# Changes to a nanobody directed at an anti-sigma factor antagonist

The target was an anti-sigma factor antagonist from Gammaproteobacteria.

Target sequence: MSILSSKEAGVLIVMPGIRLDTQSAPETDQLIVDAITRGETRVLVDFAQTGYISSAGLRVLLKATKQLKQSGGAFGLCNANEQIREVLEISGFATIIACYASLDEALQALSA

Starting nanobody, numbered sequentially along the chain: EVQLVESGGGLVQAGGSLRLSCVASGITLGEYATAWYRQPPGNERDWVATILDEFTFYADSVKGRFTVSRDNAKNTLYLQMNSLEPEDTATYYCWDIDYDIWGQGTLVTVSS

Folding the sequences together gives this model.
Amino acid sequence: MSILSSKEAGVLIVMPGIRLDTQSAPETDQLIVDAITRGETRVLVDFAQTGYISSAGLRVLLKATKQLKQSGGAFGLCNANEQIREVLEISGFATIIACYASLDEALQALSA
Amino acid sequence: EVQLVESGGGLVQAGGSLRLSCVASGITLGEYATAWYRQPPGNERDWVATILDEFTFYADSVKGRFTVSRDNAKNTLYLQMNSLEPEDTATYYCWDIDYDIWGQGTLVTVSS
Repeated sequence: MSILSSKEAGVLIVMPGIRLDTQSAPETDQLIVDAITRGETRVLVDFAQTGYISSAGLRVLLKATKQLKQSGGAFGLCNANEQIREVLEISGFATIIACYASLDEALQALSA
Repeated sequence: EVQLVESGGGLVQAGGSLRLSCVASGITLGEYATAWYRQPPGNERDWVATILDEFTFYADSVKGRFTVSRDNAKNTLYLQMNSLEPEDTATYYCWDIDYDIWGQGTLVTVSS
């Protein structure tokens, strides 16, 4: 329930709360889906406040990746802590979703 | 009690095929990201493939040769391995991301 969003340099930045899991994933998914439907083509998930991700959270990221690829847009992640980065690597998702170390790097890559 | 049990390993000649199974109890595999890993002798575990819903992901070294699948009715994860090479020799494990559990592994030996 503490999801935040903002827009910078043409990129929609979505910041999940402390957990992206079964409880918070539906709200995160709805925010991203609504934005894509309204025409956003560049979406970034910023994990600066997020300490944990579950399969439900991964499902949201995967859906967003697919939807934005179909529309010719771009999707990325940034600021993953060590635990989240490990999950993304171990699950294989790091091979298909662009992961940036910082918000600034992500914005440079996605705003082009 | 949550358990993952791998089976189907064995000795196979290069160029051959083998199908591994991972049977889960205490969890429903279809709700979670589930992966295959392998640990070559004397080395660390390497990611092989992941499945979540209809999405499948593969390490570059196995793309086109290995196929991960799941039978939800049997609560079983499969890895079909074709065109096996000696470098595929390893103990193969299945892993569930949300429960962070591993099976005991099944040994695959590929002889030249």

All structures and effects on binding were computed rather than measured.

## Leu52→Asp and Asp98→Asn

In the starting binder, the first parent, Leu52 of CDR2 lay against target Leu58, Arg59, Leu62 and Phe93. Asp98 of CDR3 touched target Ser54 and hydrogen-bonded to Ser55. The candidate with both changes was predicted to be a far worse binder than the parent and was dropped. No reliable complex emerged, plausibly in part because a charge had entered a largely hydrophobic patch.

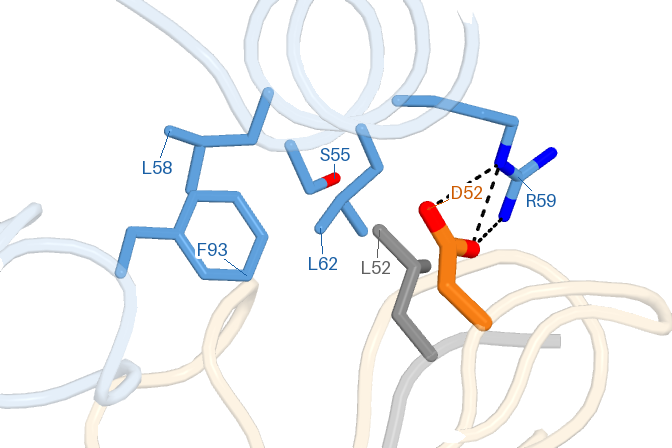
Leu52→Asp beside target Leu58, Arg59, Leu62 and Phe93, with the old side chain gray, the new one orange and target residues blue. Throughout, dashed lines are the polar contacts of just the one model drawn; the discussion ignores those that don't recur across predictions.

## Gly30→Asn, Tyr32→Arg and Ala33→Arg

In the binder's CDR1, Gly30 grazed target Arg59, Tyr32 rested on target Ser55, and the Ala33 backbone hydrogen-bonded to that serine. This candidate's computed affinity was far lower than that of the parent, which was retained. Its placement was uncertain, but the long, charged arginines may have crowded the site around Ser55.

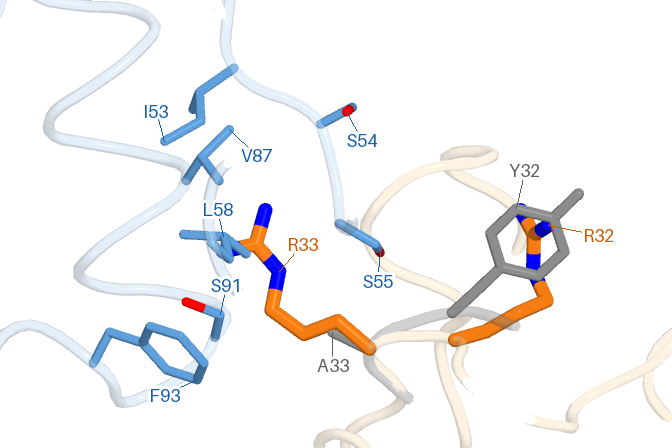
Ala33→Arg and Tyr32→Arg, laid onto the parent's pose, near target Ser54, Ser55 and Leu58.

## Thr50→Val

Thr50 in CDR2 touched target Ser91 and hydrogen-bonded to its backbone. There was reason to expect that valine would weaken binding, and it was not kept. Val50 only brushed Ser91, and binder Leu52 lost contact with target Phe93. Since valine resembles threonine in shape, the missing hydroxyl was the likely cause.

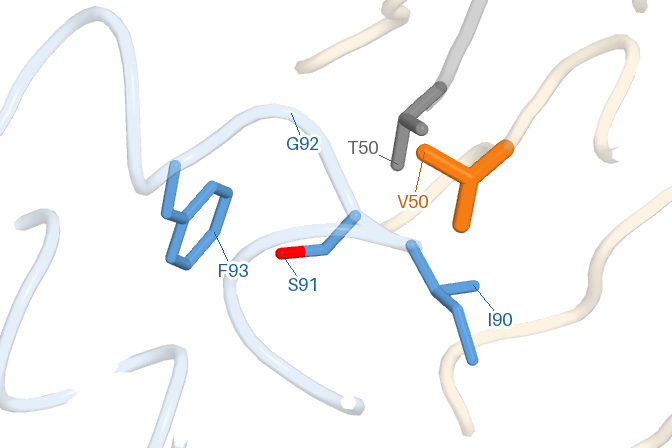
Thr50→Val beside target Ile90, Ser91, Gly92 and Phe93.

## Phe57→Leu

Phe57 in CDR2 sat against target Leu62, Phe93 and Ile96. After the change to leucine, the nanobody was predicted to bind more tightly, and it became the parent. Leu57 met target Gly92 and Ile96, while binder Phe55 left target Lys66 for Phe93 and Ile96. The smaller side chain may have let the neighbouring ring settle onto this hydrophobic surface.

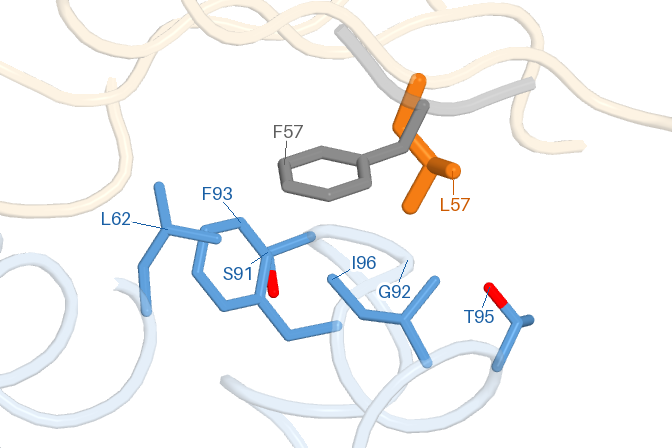
Phe57→Leu beside target Leu62, Gly92, Phe93 and Ile96.

## Phe55→Leu and Asp98→Tyr

Phe55 in CDR2 now covered target Leu62, Phe93 and Ile96, and binder Asp98 still bonded to target Ser55. The prediction classed the pair of changes as strongly affinity-reducing, so neither was adopted. The candidate could not be positioned with confidence. Reduced hydrophobic coverage, a bulky ring at a small polar site, or both could have been responsible.

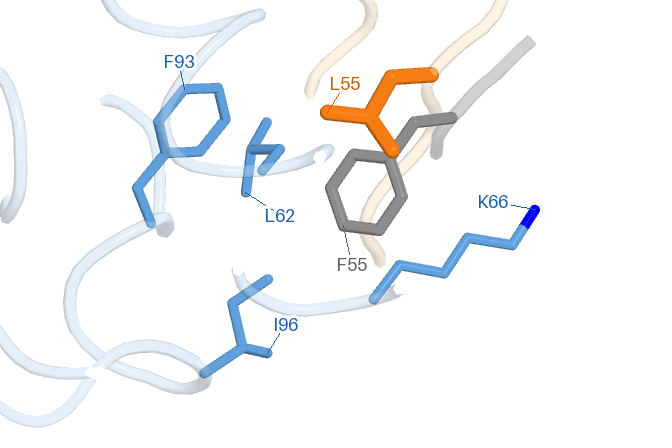
Phe55→Leu near target Leu62, Lys66, Phe93 and Ile96.

## Leu52→Phe, Asp53→Trp and Asp98→Asn

Binder Leu52 contacted target Leu58, Arg59 and Phe93, its CDR2 neighbour Asp53 formed a salt bridge with that arginine, and binder Asp98 held target Ser55. The candidate was modelled as a far worse binder than the parent and was set aside.

Phe52 additionally reached target Ser55 and Leu62, and Trp53 lay against Arg59, whose salt bridge passed to binder Glu54. However, Asn98 scarcely met Ser55, and binder Glu31 and Ala33 lost their backbone hydrogen bonds to the target. Broader packing apparently did not compensate for the lost polar contacts.

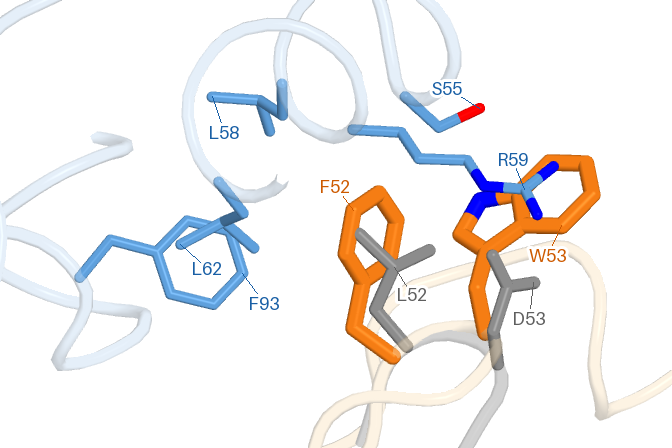
Leu52→Phe and Asp53→Trp beside target Ser55, Leu58, Arg59, Leu62 and Phe93.

## Glu31→Gln, Phe55→Tyr and Asp98→His

Glu31 in CDR1 bonded through its backbone to target Arg59, binder Phe55 lay on the patch around target Phe93, and binder Asp98 engaged target Ser55. Predicted affinity was much lower than that of the parent, which stayed in place. Without a dependable structure the cause remained open, although histidine would be a poor mimic of the small, charged aspartate.

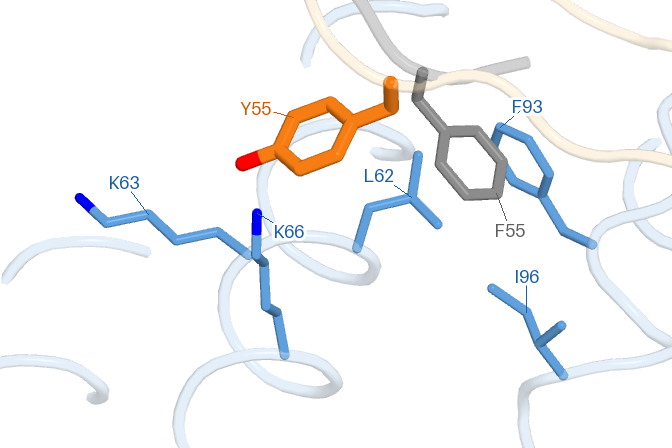
Phe55→Tyr near target Leu62, Lys66, Phe93 and Ile96.

## Ile97→Glu and Asp98→Ala

In CDR3, Ile97 touched target Leu58 and Ser91, next to the bonds between Asp98 and target Ser55. These changes were expected to make binding far weaker and were discarded. No clear binding mode was found. Glutamate probably suited the mostly nonpolar site poorly, and alanine's side chain cannot accept hydrogen bonds.

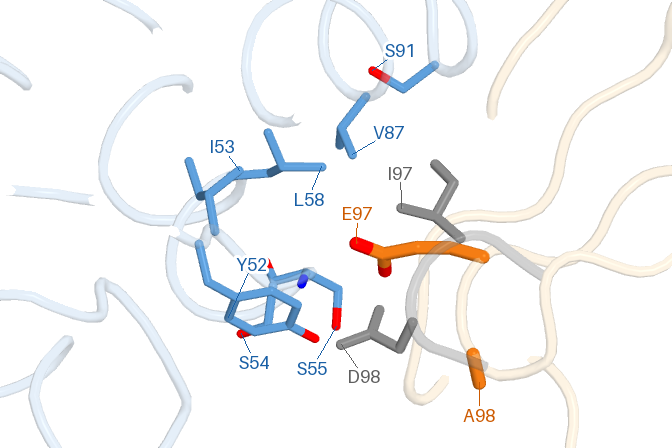
Ile97→Glu and Asp98→Ala near target Ser54, Ser55, Leu58 and Val87.

## Ala33→Leu and Ile97→Asp

Binder Ala33 bonded through its backbone to target Ser55, and binder Ile97 rested on target Leu58 and Ser91. After both changes, the nanobody was predicted to bind much more loosely, and the parent was kept. The modelled arrangement was unreliable. Leucine may have been too large, or aspartate too costly to bury.

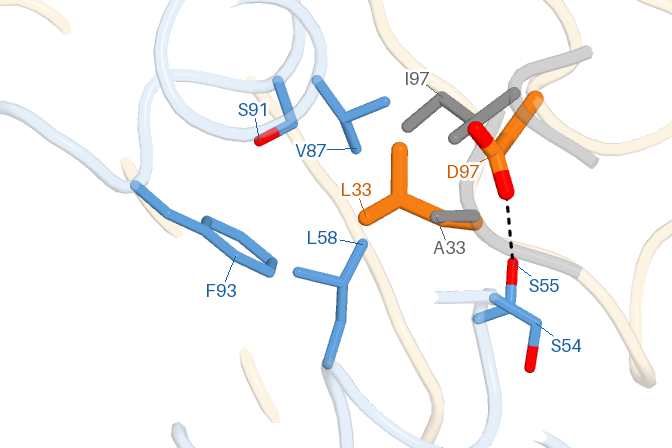
Ala33→Leu and Ile97→Asp near target Ser55, Leu58, Val87 and Ser91.

## Asp53→Asn

Asp53 in CDR2 lay against target Arg59 and paired with its charge. The change to asparagine was computed to be strongly affinity-reducing and was rejected. No trustworthy contacts could be assigned. Because asparagine keeps aspartate's size but not its charge, the result suggested that the salt bridge mattered greatly.

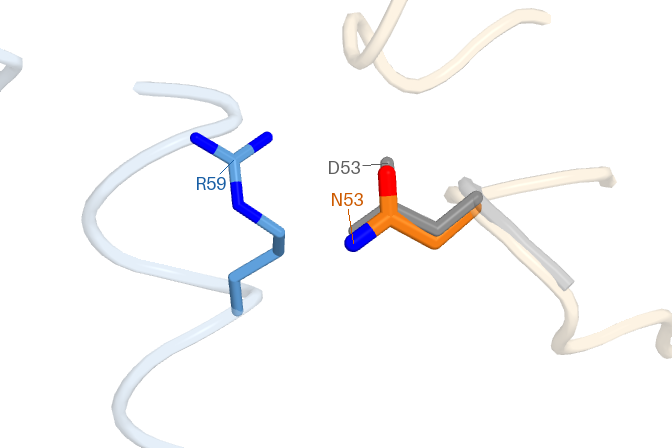
Asp53→Asn beside target Arg59.

## Tyr32→His and Ile97→Leu

Tyr32 in CDR1 by now only skimmed target Ser55 and Arg59, while Ile97 in CDR3 contacted target Leu58 and Ser91. The candidate was predicted to be a better binder than the parent and replaced it.

His32 remained marginal, whereas Leu97 fitted against target Ser54, Leu58 and Val87. Binder Thr50 and Trp95 gained contact with target Phe93 and Ser91, respectively, while binder Phe55 and Asp98 drew away from target Ile96 and Ser54. Leucine's different branching may have suited the surface, but neither change was tested alone.

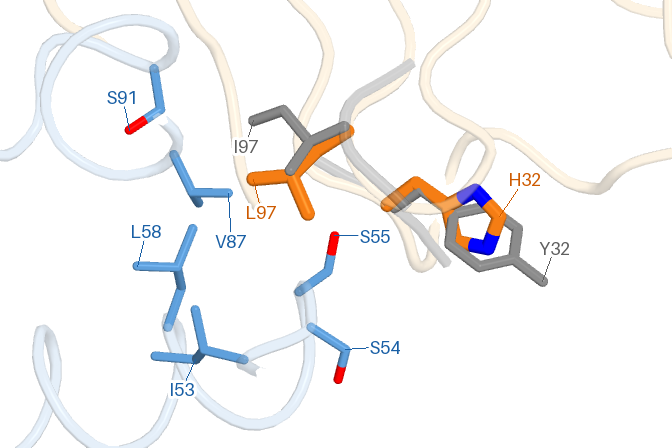
Ile97→Leu and Tyr32→His beside target Ser54, Ser55, Leu58 and Val87.

## Glu31→Asp, Ala33→Val and Thr34→Asn

In CDR1, the backbones of Glu31 and Ala33 bonded to target Arg59 and Ser55, respectively, and Thr34 had no persistent target contact. Computed affinity was higher than the parent's, and all three changes were carried forward.

The backbone bonds survived, Val33 added packing against target Ser55 and Leu58, and Asn34 stayed out of steady contact. Binder Phe55 regained target Ile96 and framework Trp102 reached target Ile90, although binder Leu52, Asp53 and Leu57 each lost some packing. Valine may have filled a small gap, but its contribution was not isolated.

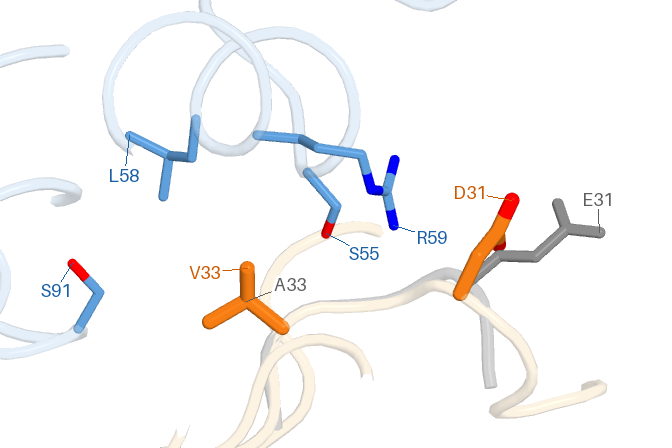
Ala33→Val and Glu31→Asp beside target Ser55, Leu58 and Arg59.

## Leu52→Glu, Leu57→Val and Leu97→Tyr

Binder Leu52 touched target Arg59 and Phe93, binder Leu57 touched target Gly92 and Ile96, and binder Leu97 met target Ser54, Leu58 and Val87. There was reason to expect far weaker binding from this candidate, and it was abandoned. Its position on the target was unresolved. A buried charge at 52, shorter reach at 57 and crowding at 97 were all possible causes.

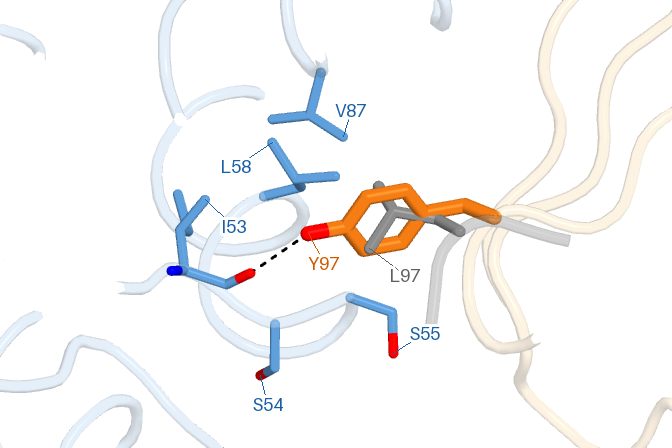
Leu97→Tyr near target Ser54, Ser55, Leu58 and Val87.

## Asp31→Glu, Val33→Ala and Leu57→Phe

These changes restored starting residues where binder Asp31 bonded to target Arg59, Val33 lay on target Ser55 and Leu58, and Leu57 met target Gly92 and Ile96. After them, the nanobody was predicted to bind more loosely, so the parent stood.

The CDR1 backbone bonds persisted, but Ala33 lacked valine's packing. Phe57 returned to target Leu62, Phe93 and Ile96, and binder Phe55 lost Phe93 and Ile96. This supported the inference that the two rings competed for one surface.

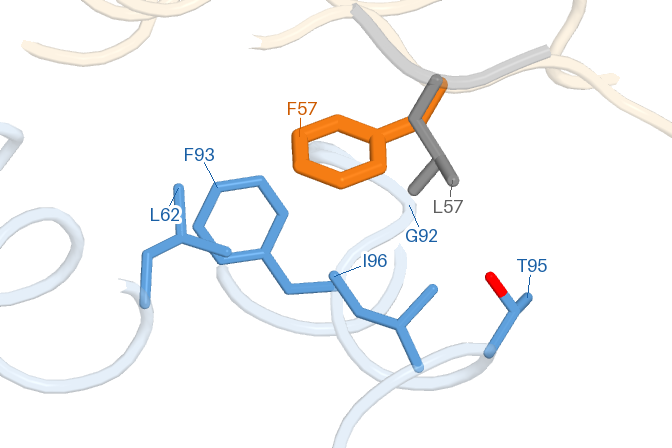
Leu57→Phe beside target Leu62, Gly92, Phe93 and Ile96.

## Asp31→Asn and Leu97→Ile

The backbone of binder Asp31 bonded to target Arg59, and binder Leu97 contacted target Ser54, Leu58 and Val87. The prediction classed this candidate as affinity-reducing, and it was not retained.

The new residues preserved those contacts, and Ile97 added target Ser55, so local contacts did not explain the result. Farther away, target Ile90 lost its hydrogen bond from framework Tyr37 and its contact with binder Trp102, although binder Trp47 gained packing there. This rearrangement, or the loss of negative charge near Arg59, may have contributed.

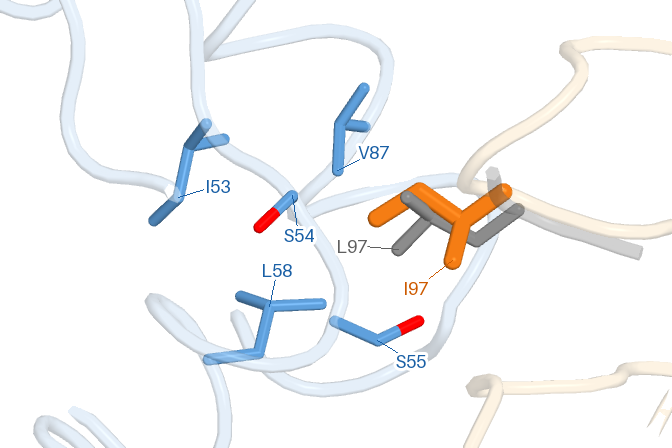
Leu97→Ile beside target Ser54, Ser55, Leu58 and Val87.

## Asp98→Gly

Asp98 in CDR3 hydrogen-bonded to both the backbone and the side chain of target Ser55. The glycine candidate was predicted to be a far worse binder than the parent and was dropped. Gly98 made no lasting contact, and binder Leu97 lost target Ser54. This single change suggested that the aspartate was an anchor, whose removal may also have burdened earlier candidates.

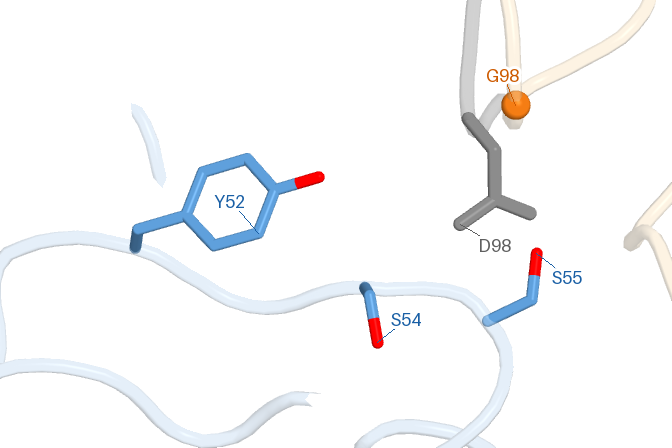
Asp98→Gly near target Tyr52, Ser54 and Ser55.

## The resulting design and what the target favored

The best design came from Glu31→Asp, Ala33→Val and Thr34→Asn, added to Phe57→Leu, Tyr32→His and Ile97→Leu. It was predicted to bind far better than the starting nanobody, and its interface was modelled with confidence.

Final sequence: EVQLVESGGGLVQAGGSLRLSCVASGITLGDHVNAWYRQPPGNERDWVATILDEFTLYADSVKGRFTVSRDNAKNTLYLQMNSLEPEDTATYYCWDLDYDIWGQGTLVTVSS

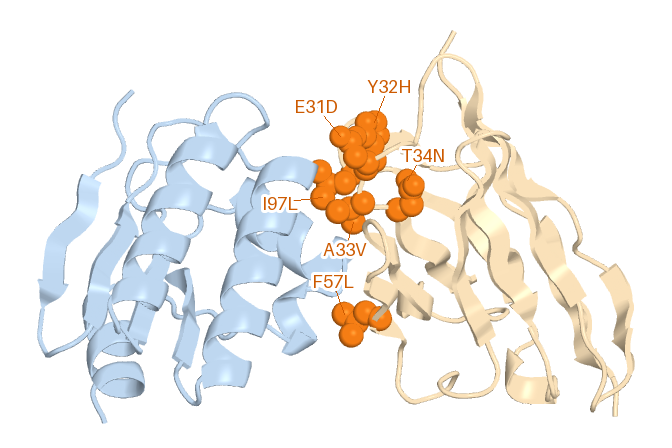
The whole final complex, with the target pale blue, the binder pale orange and side chains that differ from the start as orange spheres.

The predictions favored hydrophobic packing combined with specific polar anchors. Single changes gave the clearest support for binder Asp53 opposite target Arg59, Asp98 on target Ser55, and the Thr50 hydroxyl at the backbone of target Ser91. The binder's backbone at 31 and 33 supplied further hydrogen bonds, while its Tyr37, Trp47, Trp95 and Trp102, which were never varied, covered target Ile90 to Gly92.

Against target Leu58, Leu62, Val87, Phe93 and Ile96, the predictions favored nonpolar side chains of matched size, most clearly leucine rather than phenylalanine at binder position 57, beside Phe55. Keeping that ring and Leu52, and choosing Val33 and Leu97, rested on combined changes, as did Asp31, His32 and Asn34. The predictions argued against removing any of the side-chain anchors, even by a conservative change at 50 or 53, and, less conclusively, against acidic residues at 52 or 97, large side chains at 33 and tyrosine at 97.